# Side-chain replacements in a minibinder against RNase H

A tryptophan on one helix of RNase H lay at the center of the site, between a hydrophobic helical patch and a polar rim. All structures and binding outcomes described here were computed, and none was tested experimentally.

Target sequence: MTRATVITDASFCDRTKAAGWAAWVRIDGMAEPIKRYGSFSDAVSTSSEAEKKAALNGIWIAAQYGATEILLQSDCLAVVHLIDGTTKKRAPLDQWHRWCASIGILGLDLKSRHVRGHTSKKDARSHVNRWCDKHANKARMGKA

Starting 69-residue binder: MKLEDLTKEEIKAVRKFFRKFTKELRDKGIDDFDIFYKMFDEFIKNLSKNDDFKEVLKKQKKIAKKFLK

Here is the predicted structure of the unmutated complex.
């Protein structure tokens, strides 16, 4: 039984469809958080899709490192609502339900919390949120 | 067959497979969820075409092996 806290962000350009993601993953028992960012292997078409995929990347990274209980913190309500859907049984009728089903097959206990983004406060969460924003933007702008 | 048709033991076998695949992707430094999802989607397709769970899982293991090479 291993718990993780996951904080993610995405960056998306409506004009070019260029996108980037960042994830900050703290796993209980590990001295340092796991920090990852990059582009997406498949194209995304909306900012909301980019945010949702970034969240799924962060959750999956936590699972790769053995987490079984995951708290996702996001300033994106669409992401929070996606996680609410992953706890419900549904036929995989569209991409979002299939993504939820795929996470469910791993047997993870997922929770989410909506948090305020883009604050100038000096607390640790605001620092992590700024890190995620910076690196999602860097990933979007660093594409070929 | 459908994912909901699987027995408790069959679900355990599927979970074991996907947990192993997740670890193998980690070992290769692959952290894009879409890669994991594509494997899951292939599994759902194979399951829909065949009522023999053991054959479906065997086929899925071959697909994963080719992907990881």
């Amino acid at each position: 039984m291993t718990r993780a806290t996951v904080i993610t962000d995405a960056s998306f350009c409506d004009r070019t469809k260029a996108a980037g993601w960042a994830a900050w993953v703290r796993i209980d028992g590990m001295a340092e958080p796991i920090k990852r960012y990059g582009s997406f292997s498949d194209a995304v078409s909306t900012s909301s899709e980019a945010e949702k995929k970034a969240a799924l990347n962060g959750i999956w990274i936590a699972a790769q490192y053995g987490a079984t209980e995951i708290l996702l913190q996001s300033d994106c309500l669409a992401v929070v609502h996606l996680i609410d859907g992953t706890t419900k049984k549904r036929a995989p009728l569209d991409q979002w339900h299939r993504w939820c089903a795929s996470i469910g097959i791993l047997g993870l206990d997922l929770k989410s919390r909506h948090v305020r983004g883009h604050t100038s406060k000096k607390d640790a969460r605001s620092h992590v949120n700024r890190w995620c924003d910076k690196h999602a933007n860097k990933a979007r702008m660093g594409k070929a | 067959m459908k994912l909901e048709d699987l027995t408790k033991e069959e679900i355990k076998a599927v979970r074991k497979f996907f947990r192993k695949f997740t670890k193998e992707l980690r070992d290769k430094g692959i952290d894009d969820f879409d890669i994991f999802y594509k494997m899951f989607d292939e599994f759902i397709k194979n399951l829909s075409k065949n009522d023999d769970f053991k054959e479906v899982l065997k086929k899925q293991k071959k697909i994963a092996k080719k992907f990881l090479k």

The binder's first two helices flanked that tryptophan, W60, and the loop between them reached target W21, R36 and S41. Each variant was compared with the parent sequence, the best design at that point.

## D32E and F36R

Binder D32, in the loop, hydrogen-bonded to target S41, while F36 in helix 2 lay against target W60, S102 and L106. The prediction for D32E with F36R was sharply reduced binding. No reliable complex emerged. Placing a charge among hydrophobic groups may have been costly, as may lengthening the loop side chain.

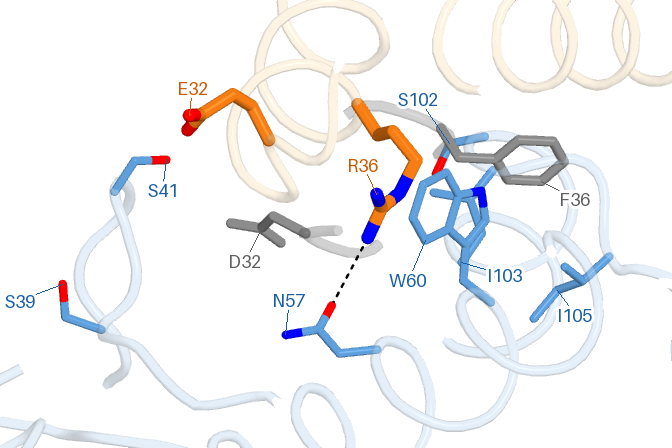
F36R and D32E near target W60 and S41, with old side chains gray, new ones orange and target residues blue. Only one of the repeated predictions is pictured each time, with dashes for its possible hydrogen bonds; only those that persist from model to model count as bonds in the text.

## R15I and F33M

Binder R15 in helix 1 hydrogen-bonded to the target I105 backbone, and F33 in helix 2 nestled among target L56, N57, W60, W99 and I103. What R15I and F33M did was cut predicted binding severely. The binder's placement became uncertain. Isoleucine cannot donate a side-chain hydrogen bond, and flexible methionine may have filled the pocket less well than a ring.

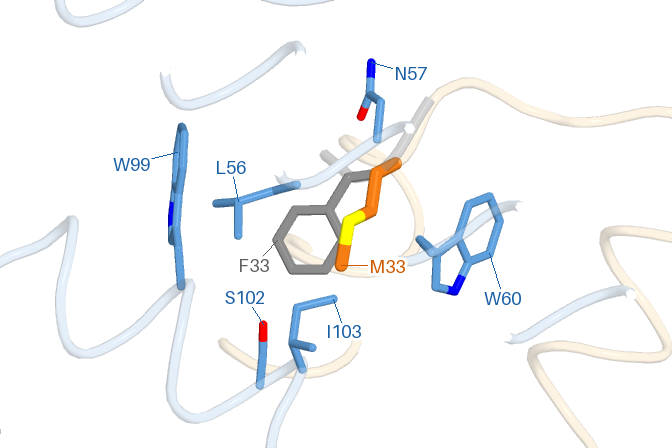
F33M among target L56, W60, W99 and I103.

## D31F and D34K

Binder D31, in the loop, touched target W21 and I61 and paired with target R36; D34 in helix 2 paired with target K53. Together, D31F and D34K greatly weakened predicted affinity. No dependable binding mode was found. Both salt bridges were forfeited, and added bulk at 31 or a positive charge facing K53 could have been responsible.

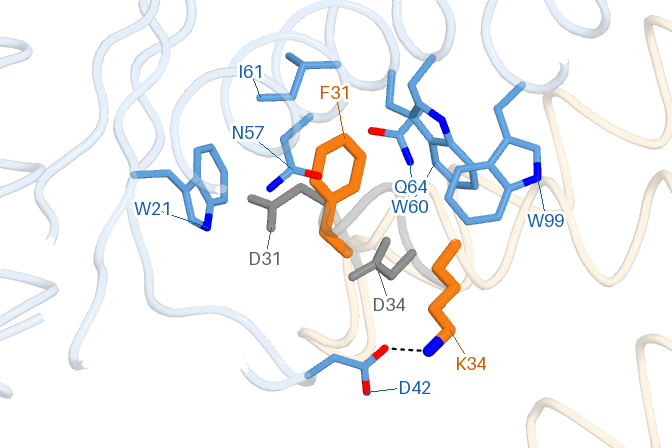
D31F and D34K with target W21, D42 and I61.

## F18Q and D32M

Binder F18 in helix 1 rested on target I105, and D32 bonded to both the backbone and side chain of target S41. The F18Q/D32M variant was dropped, being predicted to bind far worse. Its position was unresolved. A hydrophobic contact had been made polar and a polar contact hydrophobic, and either mismatch might have sufficed.

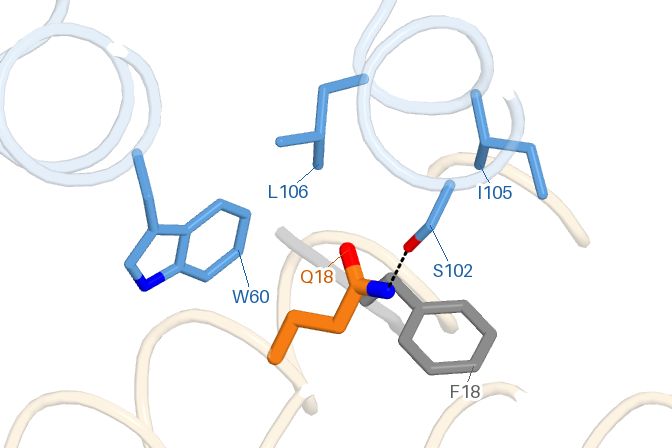
F18Q beside target I105 and L106.

## L3R and R26F

Binder L3, near the N-terminus, only grazed target I105. R26 in helix 1 contacted target Q64 and Y65 and hydrogen-bonded to the Q64 backbone. Once L3R and R26F were introduced, the design became a weaker binder in the prediction. R3 brushed target A101. F26 still met Q64 and Y65, but its hydrogen bond was gone, as was that from the binder I30 backbone to Q64. These polar losses plausibly explained the decline.

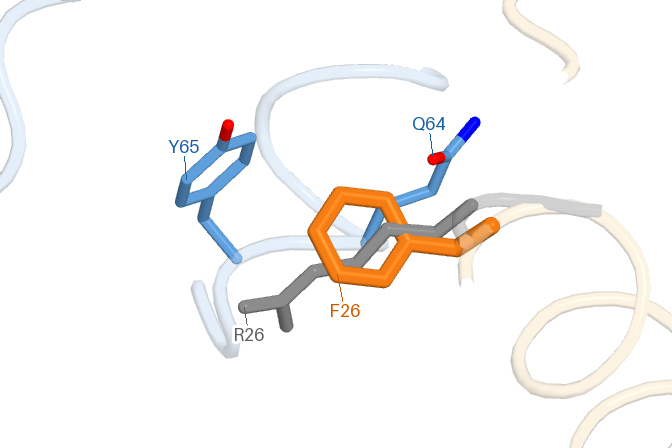
R26F against target Q64 and Y65.

## T22E and D41Q

Binder T22 in helix 1 sat against target W60 and Q64, while D41 in helix 2 formed a salt bridge with target R98. T22E with D41Q was likely a major setback for predicted binding. The complex could not be modelled with confidence. Glutamate may have been too long for the space beside W60, and neutral glutamine could not preserve the charge pair.

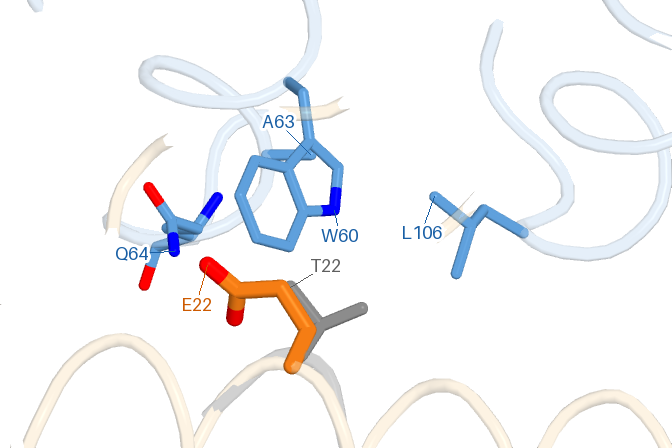
T22E near target W60 and Q64, with the variant laid onto the earlier design's pose.

## R15D and D31A

Binder R15 bonded to the target I105 backbone, and D31 lay by target W21, I61 and R36. For R15D with D31A, the prediction was a steep loss of binding. No trustworthy arrangement resulted. Aspartate would be a poor partner for a backbone carbonyl, and alanine left position 31 without a polar group.

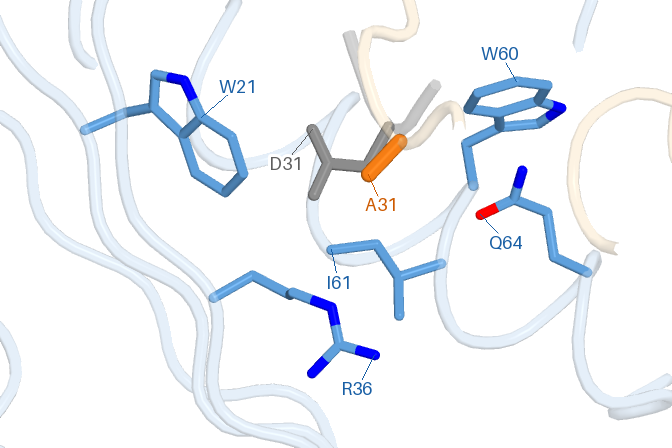
D31A near target W21, R36 and I61.

## R15P and D31L

The same binder residues, R15 at target I105 and D31 at target R36, were replaced by proline and leucine. The effect was to lower predicted binding drastically. The model settled on no clear complex. Proline probably disturbed helix 1, so the result said little about leucine itself.

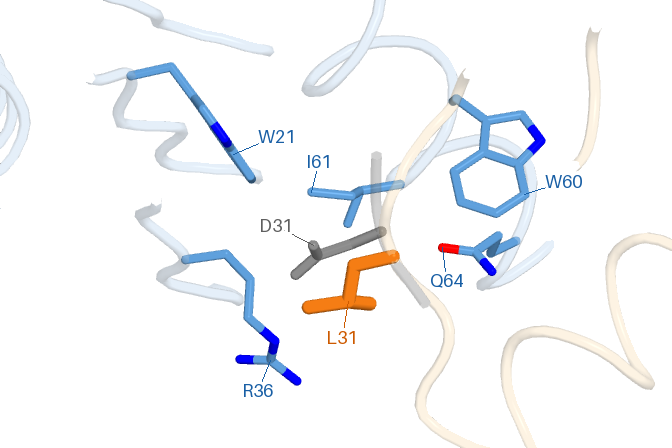
D31L near target W21, R36 and I61.

## T22S and D31S

Binder T22 touched target W60 and Q64 without hydrogen bonding, and D31 held its salt bridge to target R36. T22S and D31S greatly improved predicted affinity, and this variant became the parent sequence. S22 hydrogen-bonded to W60 and, through its backbone, to Q64. S31 remained against target W21 and I61 without the salt bridge, which was evidently dispensable here. Small polar side chains may have allowed a closer fit, although neither replacement was tested alone.

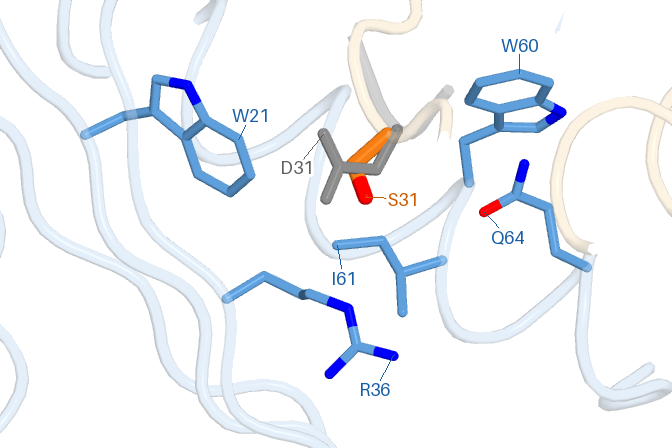
D31S near target W21, R36 and I61.

## R15K and F36L

In the new parent sequence, binder R15 bonded to the backbones of target G104 and I105 and lay along L106 and G107. Binder F36 touched target W60 and L106. The R15K/F36L variant was set aside, with much poorer predicted binding. It had no well-defined placement. Lysine kept the charge but lacked arginine's broad hydrogen-bonding group, while leucine offered less surface than phenylalanine.

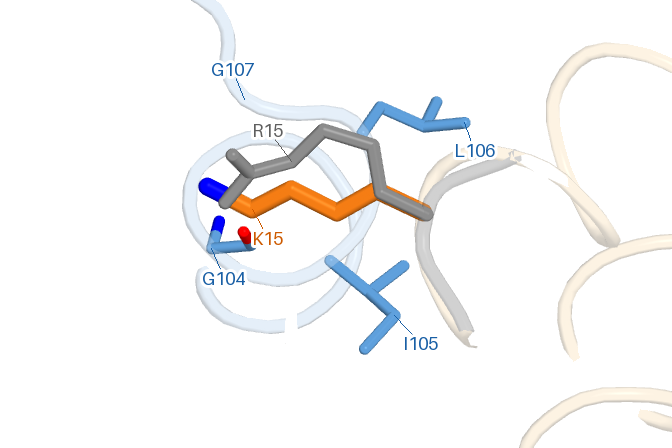
R15K near target G104 to G107, with the variant laid onto the earlier design's pose.

## D32T and F40L

Binder D32 bonded to target S41, and F40 in helix 2 covered target A101 and I105. With D32T and F40L in place, the design became a far weaker binder in the model. T32 lost S41 and instead made a backbone hydrogen bond to target W60, while L40 met A101 and S102 but not I105. Binder S22 lost its hydrogen bonds, and D34 its salt bridge to target K53, suggesting that the whole interface had shifted.

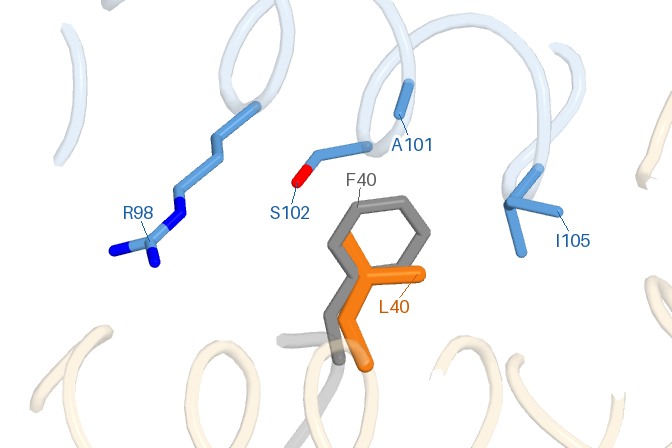
F40L near target A101, S102 and I105.

## L25S and Y37L

Binder L25 in helix 1 touched target W60, and Y37 in helix 2 lay against target H97 and R98. L25S with Y37L was likely an improvement in predicted binding, and both were carried into the parent sequence. S25 stayed against W60, and L37 met R98 and W99. Binder F21 now reached W60, D32 fitted against target S41, and D34 bonded to the target D42 backbone, although the S22 backbone bond to target Q64 was lost. The smaller side chains may jointly have let their neighbors settle closer.

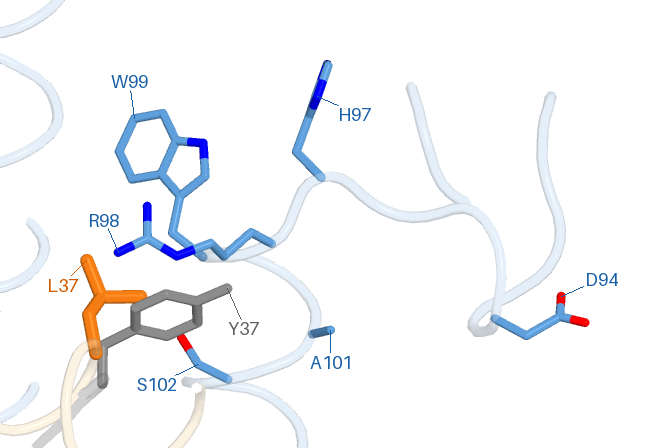
Y37L near target H97, R98 and W99.

## R26F and F36P

Binder R26 bonded to the target Q64 backbone, and F36 spanned target W60, S102, I105 and L106. The computed verdict on R26F with F36P was heavily reduced binding. No credible complex was obtained. Phenylalanine again removed the hydrogen-bond donor at 26, and proline probably distorted helix 2.

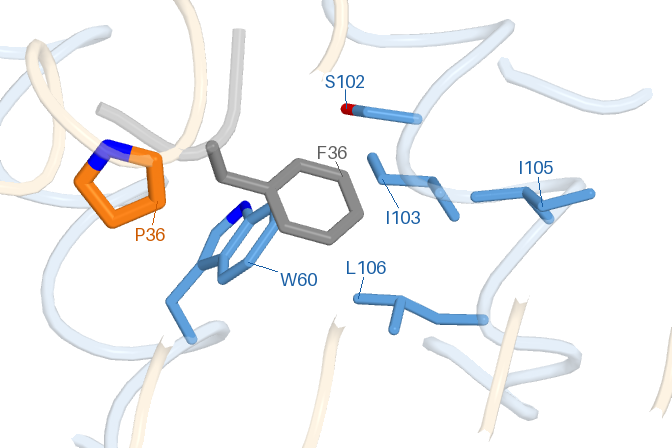
F36P near target W60, S102, I105 and L106.

## D34A and F36L

Binder D34 paired with target K53 and bonded to the target D42 backbone, close to that residue's like charge. F36 bridged target W60 and the I105 patch. What D34A and F36L did was leave predicted binding about as it was, and the parent sequence stood. A34 only skimmed target S41 and D42, and L36 retained just W60. Binder F33 gained target W99, and I35 gained W60. These contacts, with relief of the repulsion from D42, may have offset the losses.

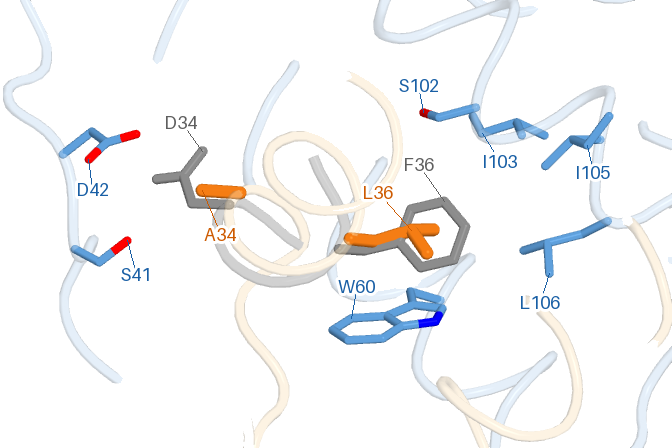
F36L and D34A with target W60, S41 and D42.

## S25A and F36L

Binder S25 and F36 both touched target W60, with F36 extending to S102, I105 and L106. S25A with F36L left predicted affinity essentially unchanged and was not adopted. A25, L36 and now binder I35 all met W60. The hydroxyl at 25 therefore appeared unnecessary.

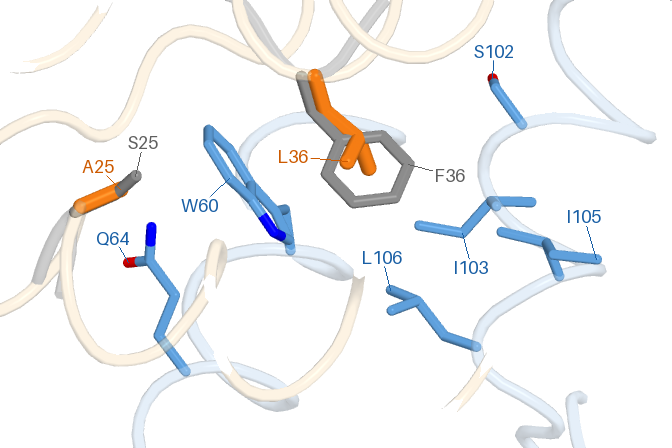
F36L and S25A around target W60.

## F36L and K66E

Binder F36 lay across target W60 and the neighboring helix, whereas K66 in helix 3 made no lasting target contact. The F36L/K66E variant showed neither predicted gain nor loss, and the parent sequence was retained. L36 touched W60 and I103, and E66 stayed clear of the target. Binder F33 lost W60, while the binder's N-terminus reached target L93 and D94. Repeated tolerance of F36L pointed to R15K as the likelier cause of the earlier loss, though the parent sequence had since changed.

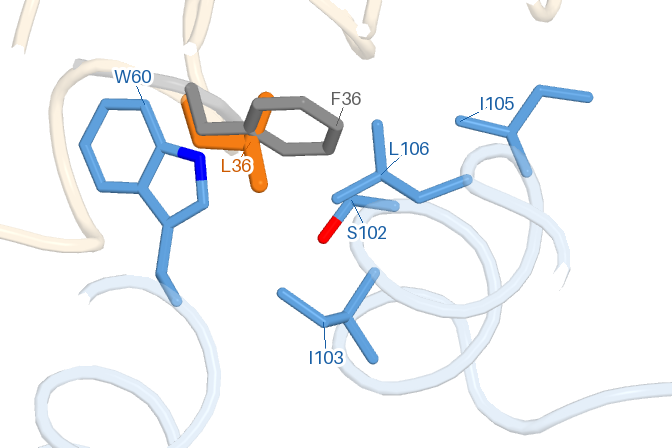
F36L near target W60 and I103.

## S22Q and F40M

Binder S22 hydrogen-bonded to target W60, and F40 rested on target A101, S102 and I105. Once S22Q and F40M were introduced, the design was predicted to bind much more weakly. Q22 still touched W60 but bonded to the target A63 backbone instead. M40 kept the old contacts and added target R98. Binder R15 lost its bond to I105 and its contacts with target L106 and G107, and new bonds from binder S25 and I30 did not compensate. The longer side chain at 22 may have displaced helix 1.

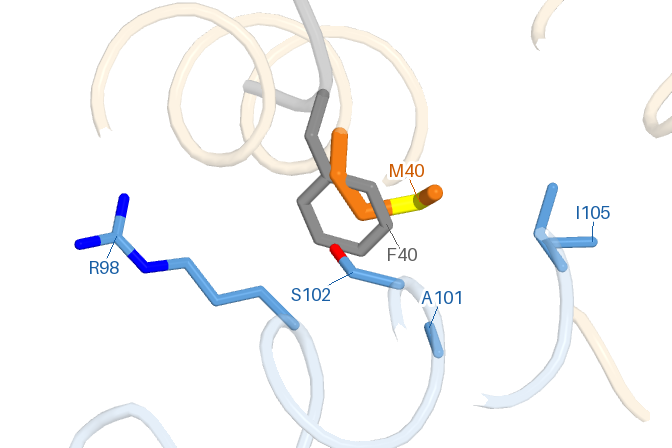
F40M near target R98, A101, S102 and I105.

## Requirements of the site

The best design carried T22S, L25S, D31S and Y37L. It was predicted to bind far better than the starting design, with a confidently modelled interface.

Final sequence: MKLEDLTKEEIKAVRKFFRKFSKESRDKGISDFDIFLKMFDEFIKNLSKNDDFKEVLKKQKKIAKKFLK

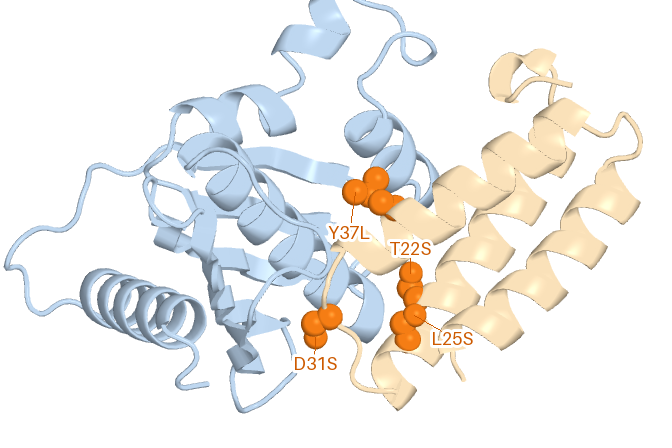
The final complex, with the target pale blue, the binder pale orange and side chains that differ from the start as orange spheres.

Because replacements came in pairs, the preferences at individual positions remained inferences. The predictions favored surrounding target W60 with hydrophobic binder residues F21, F33 and F36, a small hydrogen-bonding serine at 22, and serine or alanine at 25. Leucine was tolerated at 36 in the final background and suited 37, against target R98 and W99. Binder F18 and F40 covered target I105, and serine suited position 31 beside target W21 and I61.

Around this core, the predictions favored keeping binder R15 and R26 as donors to the target backbone, D32 at target S41, and D41 opposite target R98. The salt bridges from binder positions 31 and 34 appeared expendable. Changes to avoid, by the same predictions, were long side chains at 22, bulky hydrophobic ones at 31, positive charge at 34 or 36, proline within the contact helices, and even conservative replacements of R15 or D32.